# Refining a helical minibinder against the RecO surface

The surface covered by this binder combines a greasy strip with a charged rim. The strip runs along one helix of the target, where leucine, valine and tyrosine side chains are exposed. Beside it lies a loop rich in arginine and lysine, and further out are a basic strand residue and an acidic loop residue. A good partner must therefore bury hydrophobic side chains in the middle and place suitable polar or charged ones around the edge.

The target is the DNA repair protein RecO from a member of the Microgenomates group, possibly one domain of it. RecO proteins take part in recombinational DNA repair. The binder is a 72-residue minibinder. All structures and binding effects described here were computed; none was measured in the laboratory.

Target sequence: MGRTYKTEGIILKRTNYGEADKILTIYTKHYGKIRALAKGVRRVTSRRGGNVELFNQAILFLNKGRNFDLLTEAQVTKSFKTWRKDLKKVVLAYYFVELVDKLTPDEQASQAVFQLLSYYLDKLGTANLPELTRSFEEALLRELGFGVPQELKQEPGSLKDYIETITEKKLNSQEIAREID

Starting binder sequence: MSRAERRLEEARRRYGEALARLRELSAEFERVVDPSGEFSEDAMERFLDEHLDEIFALRDAMRVELRKILRR

Modelled complex:
Amino acid sequence: MGRTYKTEGIILKRTNYGEADKILTIYTKHYGKIRALAKGVRRVTSRRGGNVELFNQAILFLNKGRNFDLLTEAQVTKSFKTWRKDLKKVVLAYYFVELVDKLTPDEQASQAVFQLLSYYLDKLGTANLPELTRSFEEALLRELGFGVPQELKQEPGSLKDYIETITEKKLNSQEIAREID
Amino acid sequence: MSRAERRLEEARRRYGEALARLRELSAEFERVVDPSGEFSEDAMERFLDEHLDEIFALRDAMRVELRKILRR
Repeated sequence: MGRTYKTEGIILKRTNYGEADKILTIYTKHYGKIRALAKGVRRVTSRRGGNVELFNQAILFLNKGRNFDLLTEAQVTKSFKTWRKDLKKVVLAYYFVELVDKLTPDEQASQAVFQLLSYYLDKLGTANLPELTRSFEEALLRELGFGVPQELKQEPGSLKDYIETITEKKLNSQEIAREID
Repeated sequence: MSRAERRLEEARRRYGEALARLRELSAEFERVVDPSGEFSEDAMERFLDEHLDEIFALRDAMRVELRKILRR
């Protein structure tokens, strides 16, 4: 089915595919989390490689596919260059996109999650990092309907251990479904 | 030196070692991702793939040792 569509999205994850391609996991504004094939972006002569860098927010032009949508063009709208040379901020950005990837189902759009991720990636340049991290975790969990246990609401620090518990349940559930199928 | 003083001194040493390692990683990160004044996303991703688990472990270790130093 070769229907084309256009959406804004944020690159959550990139993996190599074949000799010259990448599979992108993208959180889109209007279509939720998708996977897209970016052809030829690993070639030395590729002009597209820089447009699909990790964390980039971009306008994406896609063809609907069976396993992966095909990315035909990306126009960067936010590259978040203010913090990419700061290891501490890059590690947090990686954590933020990993949380969105692990906690969101495929294909369920949430403009609120998209806007949340965009906002917090932007704030990495100037914010107090521990406060930003906790604020992001709470906002994401609230938006996704997971809630925060009352005893954890007043504890300082990251909600990482709680989130790992949620992620483990999700992974275990998906694993059981595969075994049945 | 008392046992309590020895334990505190060891906590400070472990905290300092973890902090020093994180500073080494930060300096290496800056060299790897921008070696000629042009940022390399591929280098950034490779660095994260190689070191992210260590970075989280060092941060966790520093938190543990800091609690001992401050006598939470």

In the starting model, the binder's second helix supplied most of the contacts. Its Leu48, Leu52, Ile55 and Phe56 lay along target residues Leu87, Val90, Val91 and Tyr94. From the first helix, Phe29 covered Lys85, Leu87 and Val90. At the rim, binder Asp34 paired with target Lys85, Glu41 with Arg84, and both Asp42 and Glu45 with Arg14. Each step below compares a variant with the parent, meaning the best design so far. The starting binder was the first parent.

## 1. Phe29Gln and Asp42Tyr

Two mutations were made together. Phe29, on the first helix, packed against target Lys85, Leu87 and Val90. Asp42, on the second helix, formed a salt bridge with target Arg14.

The pair was predicted to be strongly deleterious, and the parent was kept. The model did not place the variant reliably, so its new contacts cannot be read. Losing a hydrophobic ring and an acidic partner could each have hurt, but this pair cannot separate them.

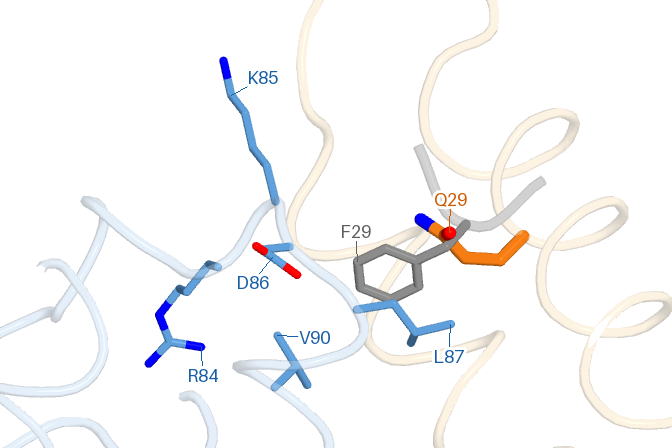
Close-up of Phe29Gln, with the old side chain in gray, the new one in orange, and target residues Arg84, Lys85, Asp86, Leu87 and Val90 in blue. Here and below, any dashes link polar atoms that lie close in one sampled model; the description keeps to bonds found in a majority of the models.

## 2. Arg63Gln

Arg63 sits far along the binder's second helix, where it only grazed target Gly157. The mutation replaced its positive charge with a neutral polar group.

The change was predicted to be neutral, and the parent stayed in place. Gln63 made similarly slight contact with Gly157 and Ser158. The arginine's charge had no partner in the model, which probably explains why losing it mattered little.

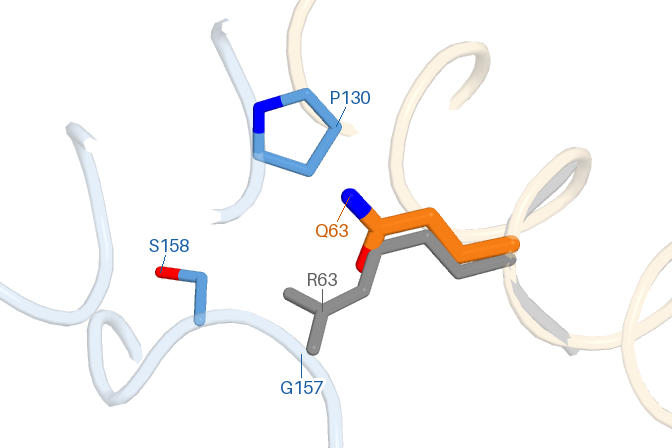
Close-up of Arg63Gln, with the old binder laid onto the new pose and target residues Pro130, Gly157 and Ser158 shown.

## 3. Met44Leu and Phe56Leu

Both mutations fell on the second helix. Met44 packed against target Leu54, Phe55 and Val90, while Phe56 packed against Val91.

Together they came out behind the parent in the prediction and were not carried forward. Leu44 now only brushed Val90, and Leu56 only brushed Val91. The pose also shifted: binder Phe39 gained contact with target Glu53, while Glu41 lost its salt bridge with Arg84. Reduced hydrophobic contact is a likely cause, though the share of each mutation is unknown.

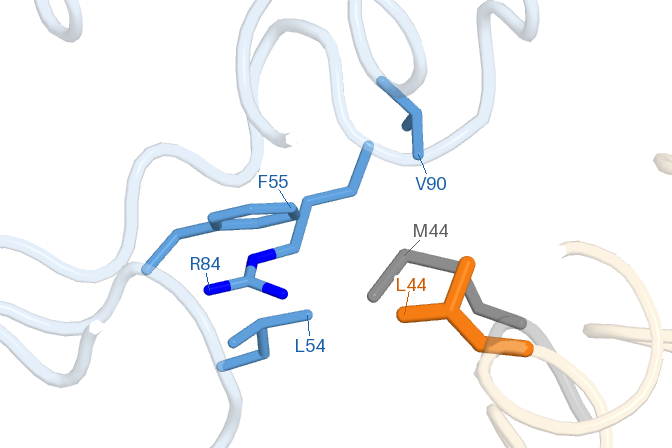
Close-up of Met44Leu, with target residues Leu54, Phe55, Arg84 and Val90 shown.

## 4. Phe29Gln

Here the first-helix mutation was tried alone. In the parent, Phe29 still covered target Lys85, Leu87 and Val90.

This single change was predicted to impair binding severely, so the parent was retained. Again the model gave no trustworthy placement from which to read contacts. The result shows that Phe29Gln is enough by itself to produce a large predicted loss. Glutamine's polar side chain is probably a poor replacement for an aromatic ring beside Leu87 and Val90.

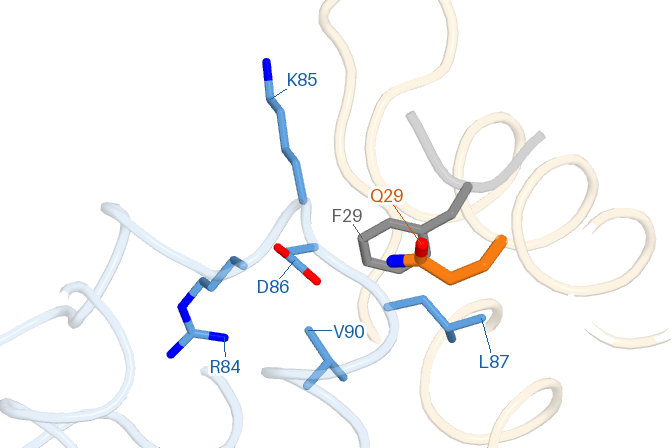
Close-up of Phe29Gln as a single mutation, with target residues Arg84, Lys85, Asp86, Leu87 and Val90 shown.

## 5. Phe29Met and Glu45Phe

This step paired a hydrophobic but non-aromatic residue at position 29 with an aromatic one at position 45. Phe29 had its usual contacts with target Lys85, Leu87 and Val90. Glu45, on the second helix, formed a salt bridge with Arg14 and packed against Leu54.

The combination was predicted to be strongly deleterious, and neither mutation was kept. No reliable pose was available to show what the new side chains did. The loss may reflect the missing ring, the missing negative charge, or both.

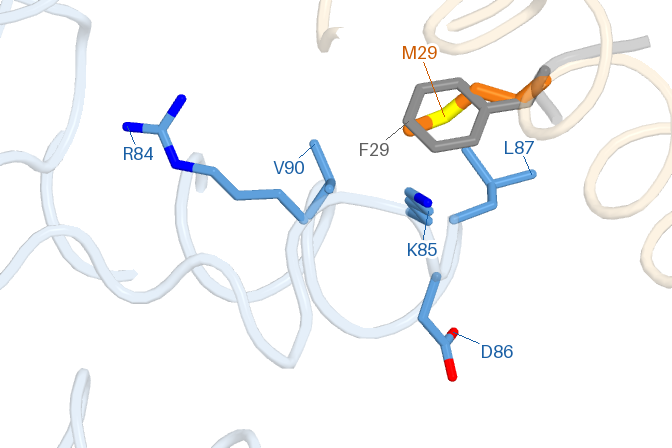
Close-up of Phe29Met, with target residues Arg84, Lys85, Asp86, Leu87 and Val90 shown.

## 6. Glu45Lys

The mutation reversed the charge at position 45. In the parent, Glu45 paired with target Arg14 and also touched Leu54.

Lysine was predicted to be deleterious here, and the parent was unchanged. Lys45 had no lasting contact with the target, and the pose shifted. Glu41 exchanged its salt bridge with Arg84 for one with Arg14, Asp42 lost its own link to Arg14, and Met44 lost Leu54. Phe29 and Glu30 gained contacts with Asp86 and Lys85 respectively. Repulsion between Lys45 and the positively charged Arg14 is the likely reason.

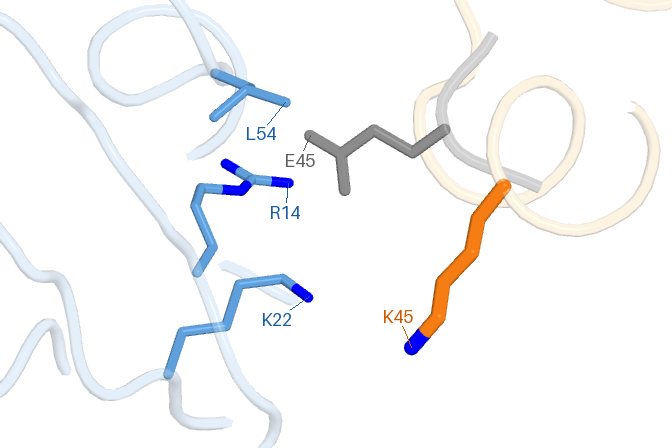
Close-up of Glu45Lys, with target residues Arg14, Lys22 and Leu54 shown.

## 7. Leu25Trp

Leu25 lies on the first helix, at the edge of the interface, where it made only faint contact with target Leu87. Tryptophan offered a much larger aromatic side chain.

The variant came out behind in the prediction, leaving the parent as it was. Trp25 touched Leu87 no more firmly than leucine had, and binder Met44 lost its packing against Leu54. The added bulk may have been awkward to accommodate, but the contacts do not settle the matter.

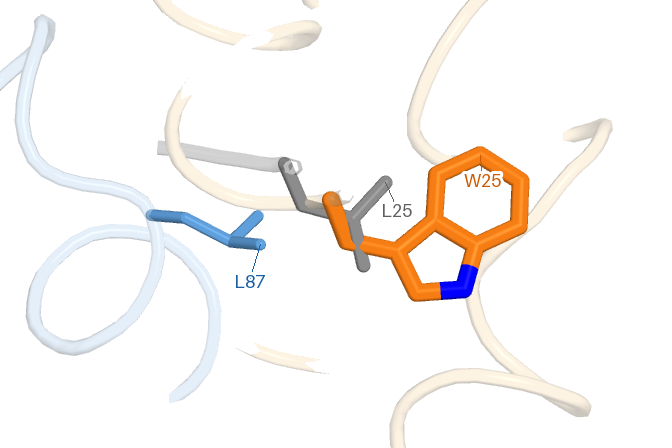
Close-up of Leu25Trp, with target residue Leu87 shown.

## 8. Phe29Tyr

This mutation kept the aromatic ring at position 29 and added a hydroxyl group. The parent's Phe29 packed against target Lys85, Leu87 and Val90.

Tyrosine was predicted to be beneficial, and the variant became the new parent. Tyr29 still packed against Lys85 and Leu87, and its side chain formed a hydrogen bond to the backbone of Arg84. Contact with Val90 was no longer seen. The likely gain came from combining a ring with a polar group at the border between the greasy strip and the charged loop.

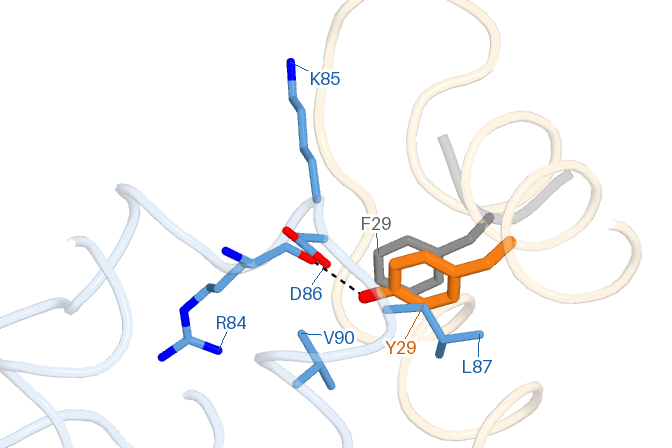
Close-up of Phe29Tyr, with target residues Arg84, Lys85, Asp86, Leu87 and Val90 shown.

## 9. Ile55Met

With Tyr29 now in the parent, the next mutation was on the second helix. Ile55 packed against target Leu87 and Val91.

Methionine was predicted to impair binding, so isoleucine stayed. Met55 touched the same two target residues, and the contacts therefore do not explain the loss. Its more flexible side chain might have fitted less well, but that is only a possibility.

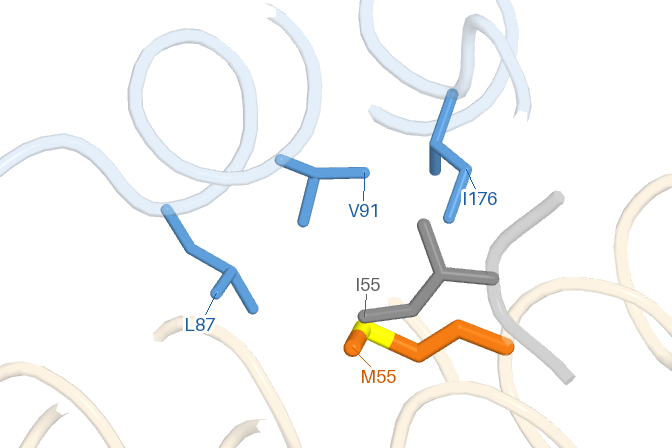
Close-up of Ile55Met, with target residues Leu87, Val91 and Ile176 shown.

## 10. Tyr29Arg

Position 29 was changed again, this time to a long, positively charged side chain. The parent's Tyr29 bonded to the backbone of target Arg84 and packed against Lys85 and Leu87.

The mutation was predicted to be strongly deleterious, and Tyr29 was retained. The model gave no dependable pose for the variant. Placing a positive charge near target Arg84 and Lys85, while removing the ring, probably accounts for the loss.

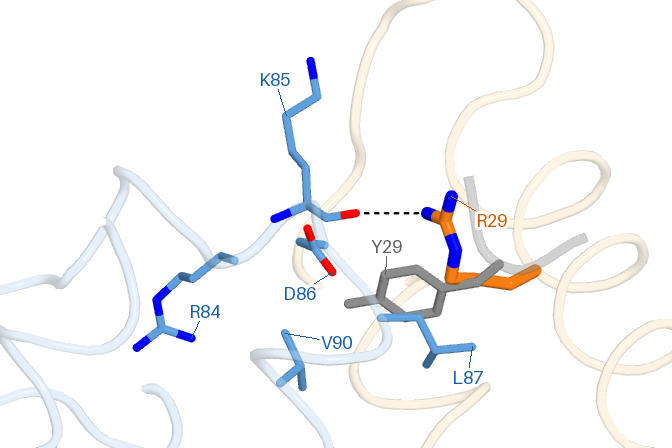
Close-up of Tyr29Arg, with target residues Arg84, Lys85, Asp86, Leu87 and Val90 shown.

## 11. Glu41Tyr and Met44Gln

Both mutations lay near the start of the second helix. Glu41 formed a salt bridge with target Arg84 and a hydrogen bond to the backbone of Leu54, but it also packed close to the like-charged Glu53. Met44 packed against Leu54, Phe55 and Val90.

The pair came out ahead in the prediction, and both mutations passed into the new parent. Tyr41 packed against Glu53 and Arg84, while Gln44 formed a hydrogen bond to Arg84. Removing the negative charge beside Glu53 may have helped, but the two contributions cannot be separated.

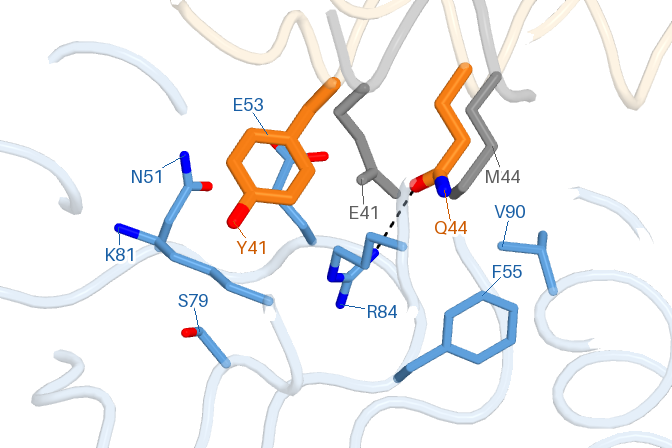
Close-up of Glu41Tyr and Met44Gln, with target residues Asn51, Glu53, Phe55, Ser79, Lys81, Arg84 and Val90 shown.

## 12. Phe56Leu

This mutation, seen earlier alongside another, was now tested alone. In the current parent, Phe56 packed against target Val91, Tyr94 and Tyr95.

Leucine was predicted to be deleterious, and Phe56 was kept. Leu56 made only light contact with Val91 and Tyr94, and none was seen with Tyr95. The smaller, non-aromatic side chain probably left this hydrophobic patch less well covered.

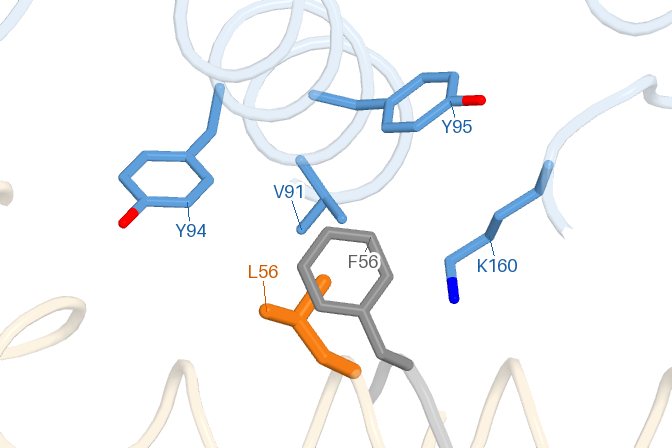
Close-up of Phe56Leu, with target residues Val91, Tyr94, Tyr95 and Lys160 shown.

## 13. Leu48Val

Leu48 sits in the middle of the second helix and packed against target Val90. Valine is also hydrophobic, but shorter.

This modest-looking change was predicted to be strongly deleterious, so Leu48 remained. Val48 packed against Tyr94 instead of Val90, and Gln44 lost its hydrogen bond to Arg84. The shorter side chain probably filled the center of the interface less well.

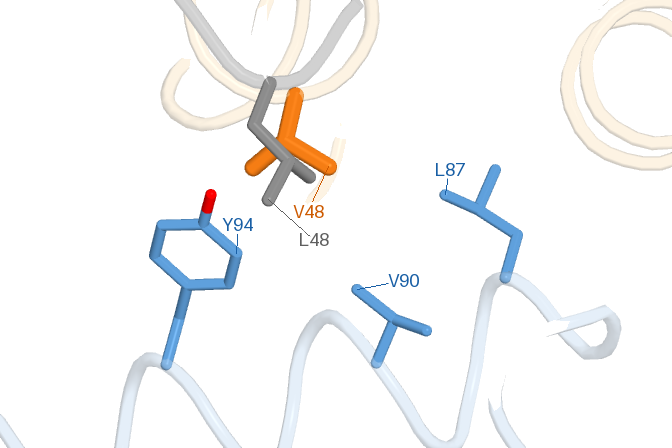
Close-up of Leu48Val, with target residues Leu87, Val90 and Tyr94 shown.

## 14. Asp34Ser and Asp49Ala

Two acidic residues were replaced together. Asp34, in the loop between the helices, packed against target Lys85 and formed a salt bridge with it. Asp49, on the second helix, had no lasting contact with the target.

The pair was predicted to be neutral, and the parent was kept. Ser34 still packed against Lys85, and the backbone of binder Gly37 gained a hydrogen bond to that lysine. This new bond may have offset the lost salt bridge.

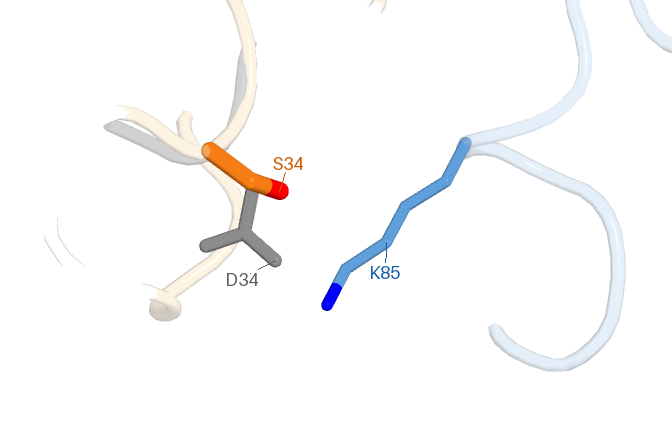
Close-up of Asp34Ser, with target residue Lys85 shown.

## 15. Arg23Glu

Arg23 lies on the first helix and had no steady contact with the target. The mutation reversed its charge.

The prediction showed no meaningful change, and the parent stood. Glu23 also made no steady contact, which fits a position outside the interface.

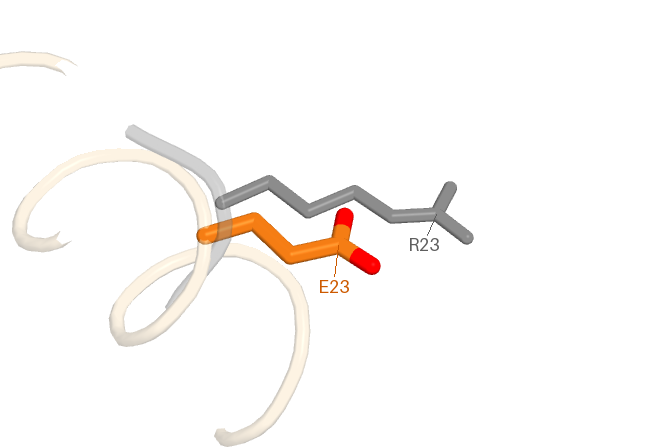
Close-up of Arg23Glu, where no target residue is near enough to be drawn.

## 16. Ile55Val

Position 55 was revisited with a slightly smaller branched side chain. Ile55 packed against target Leu87 and Val91.

Valine was predicted to be neutral, and isoleucine was retained. Val55 kept its contact with Val91 but not with Leu87, and the pose shifted. Its similar shape and hydrophobic character may explain why it was tolerated.

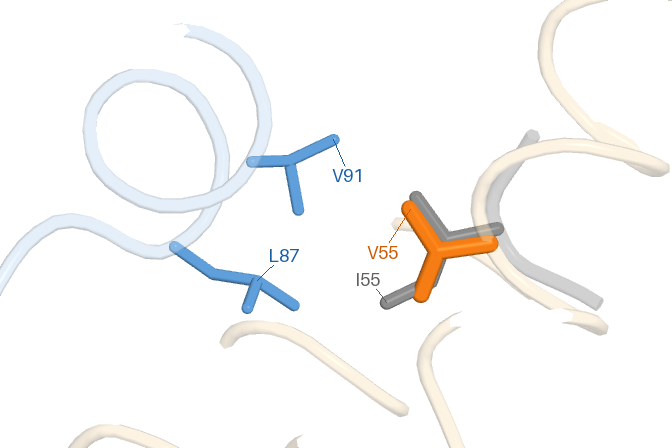
Close-up of Ile55Val, with target residues Leu87 and Val91 shown.

## 17. Glu9Arg and Arg23Glu

Two charge reversals were combined on the first helix. Neither Glu9 nor Arg23 had steady contact with the target.

The pair was predicted to be neutral and was not carried forward. Arg9 and Glu23 likewise stayed clear of the target, so little direct effect would be expected.

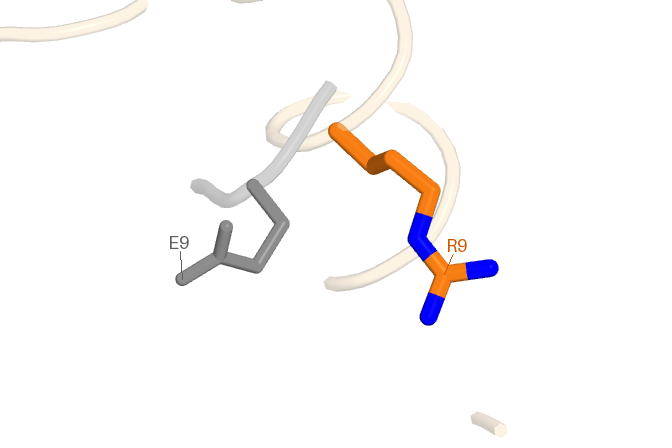
Close-up of Glu9Arg, where no target residue is near enough to be drawn.

## The final design

The best design was the parent from step 11, carrying Phe29Tyr, Glu41Tyr and Met44Gln. Its predicted binding was far better than that of the starting binder, and its interface was modelled with confidence.

Final binder sequence: MSRAERRLEEARRRYGEALARLRELSAEYERVVDPSGEFSYDAQERFLDEHLDEIFALRDAMRVELRKILRR

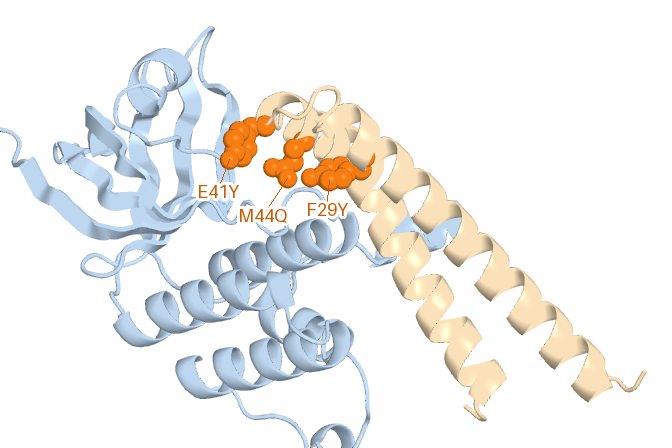
The whole final complex, with the target in pale blue, the binder in pale orange, and the side chains that differ from the start as orange spheres.

## What this target wants from a binder

The predictions favor a hydrophobic second helix along target Leu87, Val90, Val91, Tyr94 and Tyr95. Leucine suited position 48 better than valine, and phenylalanine suited position 56 better than leucine. Position 55 accepted isoleucine or valine, but not methionine.

Position 29 favors an aromatic side chain, with tyrosine ahead of phenylalanine. Glutamine and arginine are best avoided there; methionine also looks doubtful, although it was tested only alongside Glu45Phe.

Around the rim, charge matters. A negative residue at position 45 suits target Arg14 and, in the final model, Lys22; lysine there was unfavorable. Tyr41 and Gln44 work well as a pair near Glu53 and Arg84, but their separate merits remain unknown. Position 34 seems tolerant, with the caution that serine was tested together with Asp49Ala. Positions 23 and 63, which had little or no contact with the target, offered no predicted gain from the changes tried.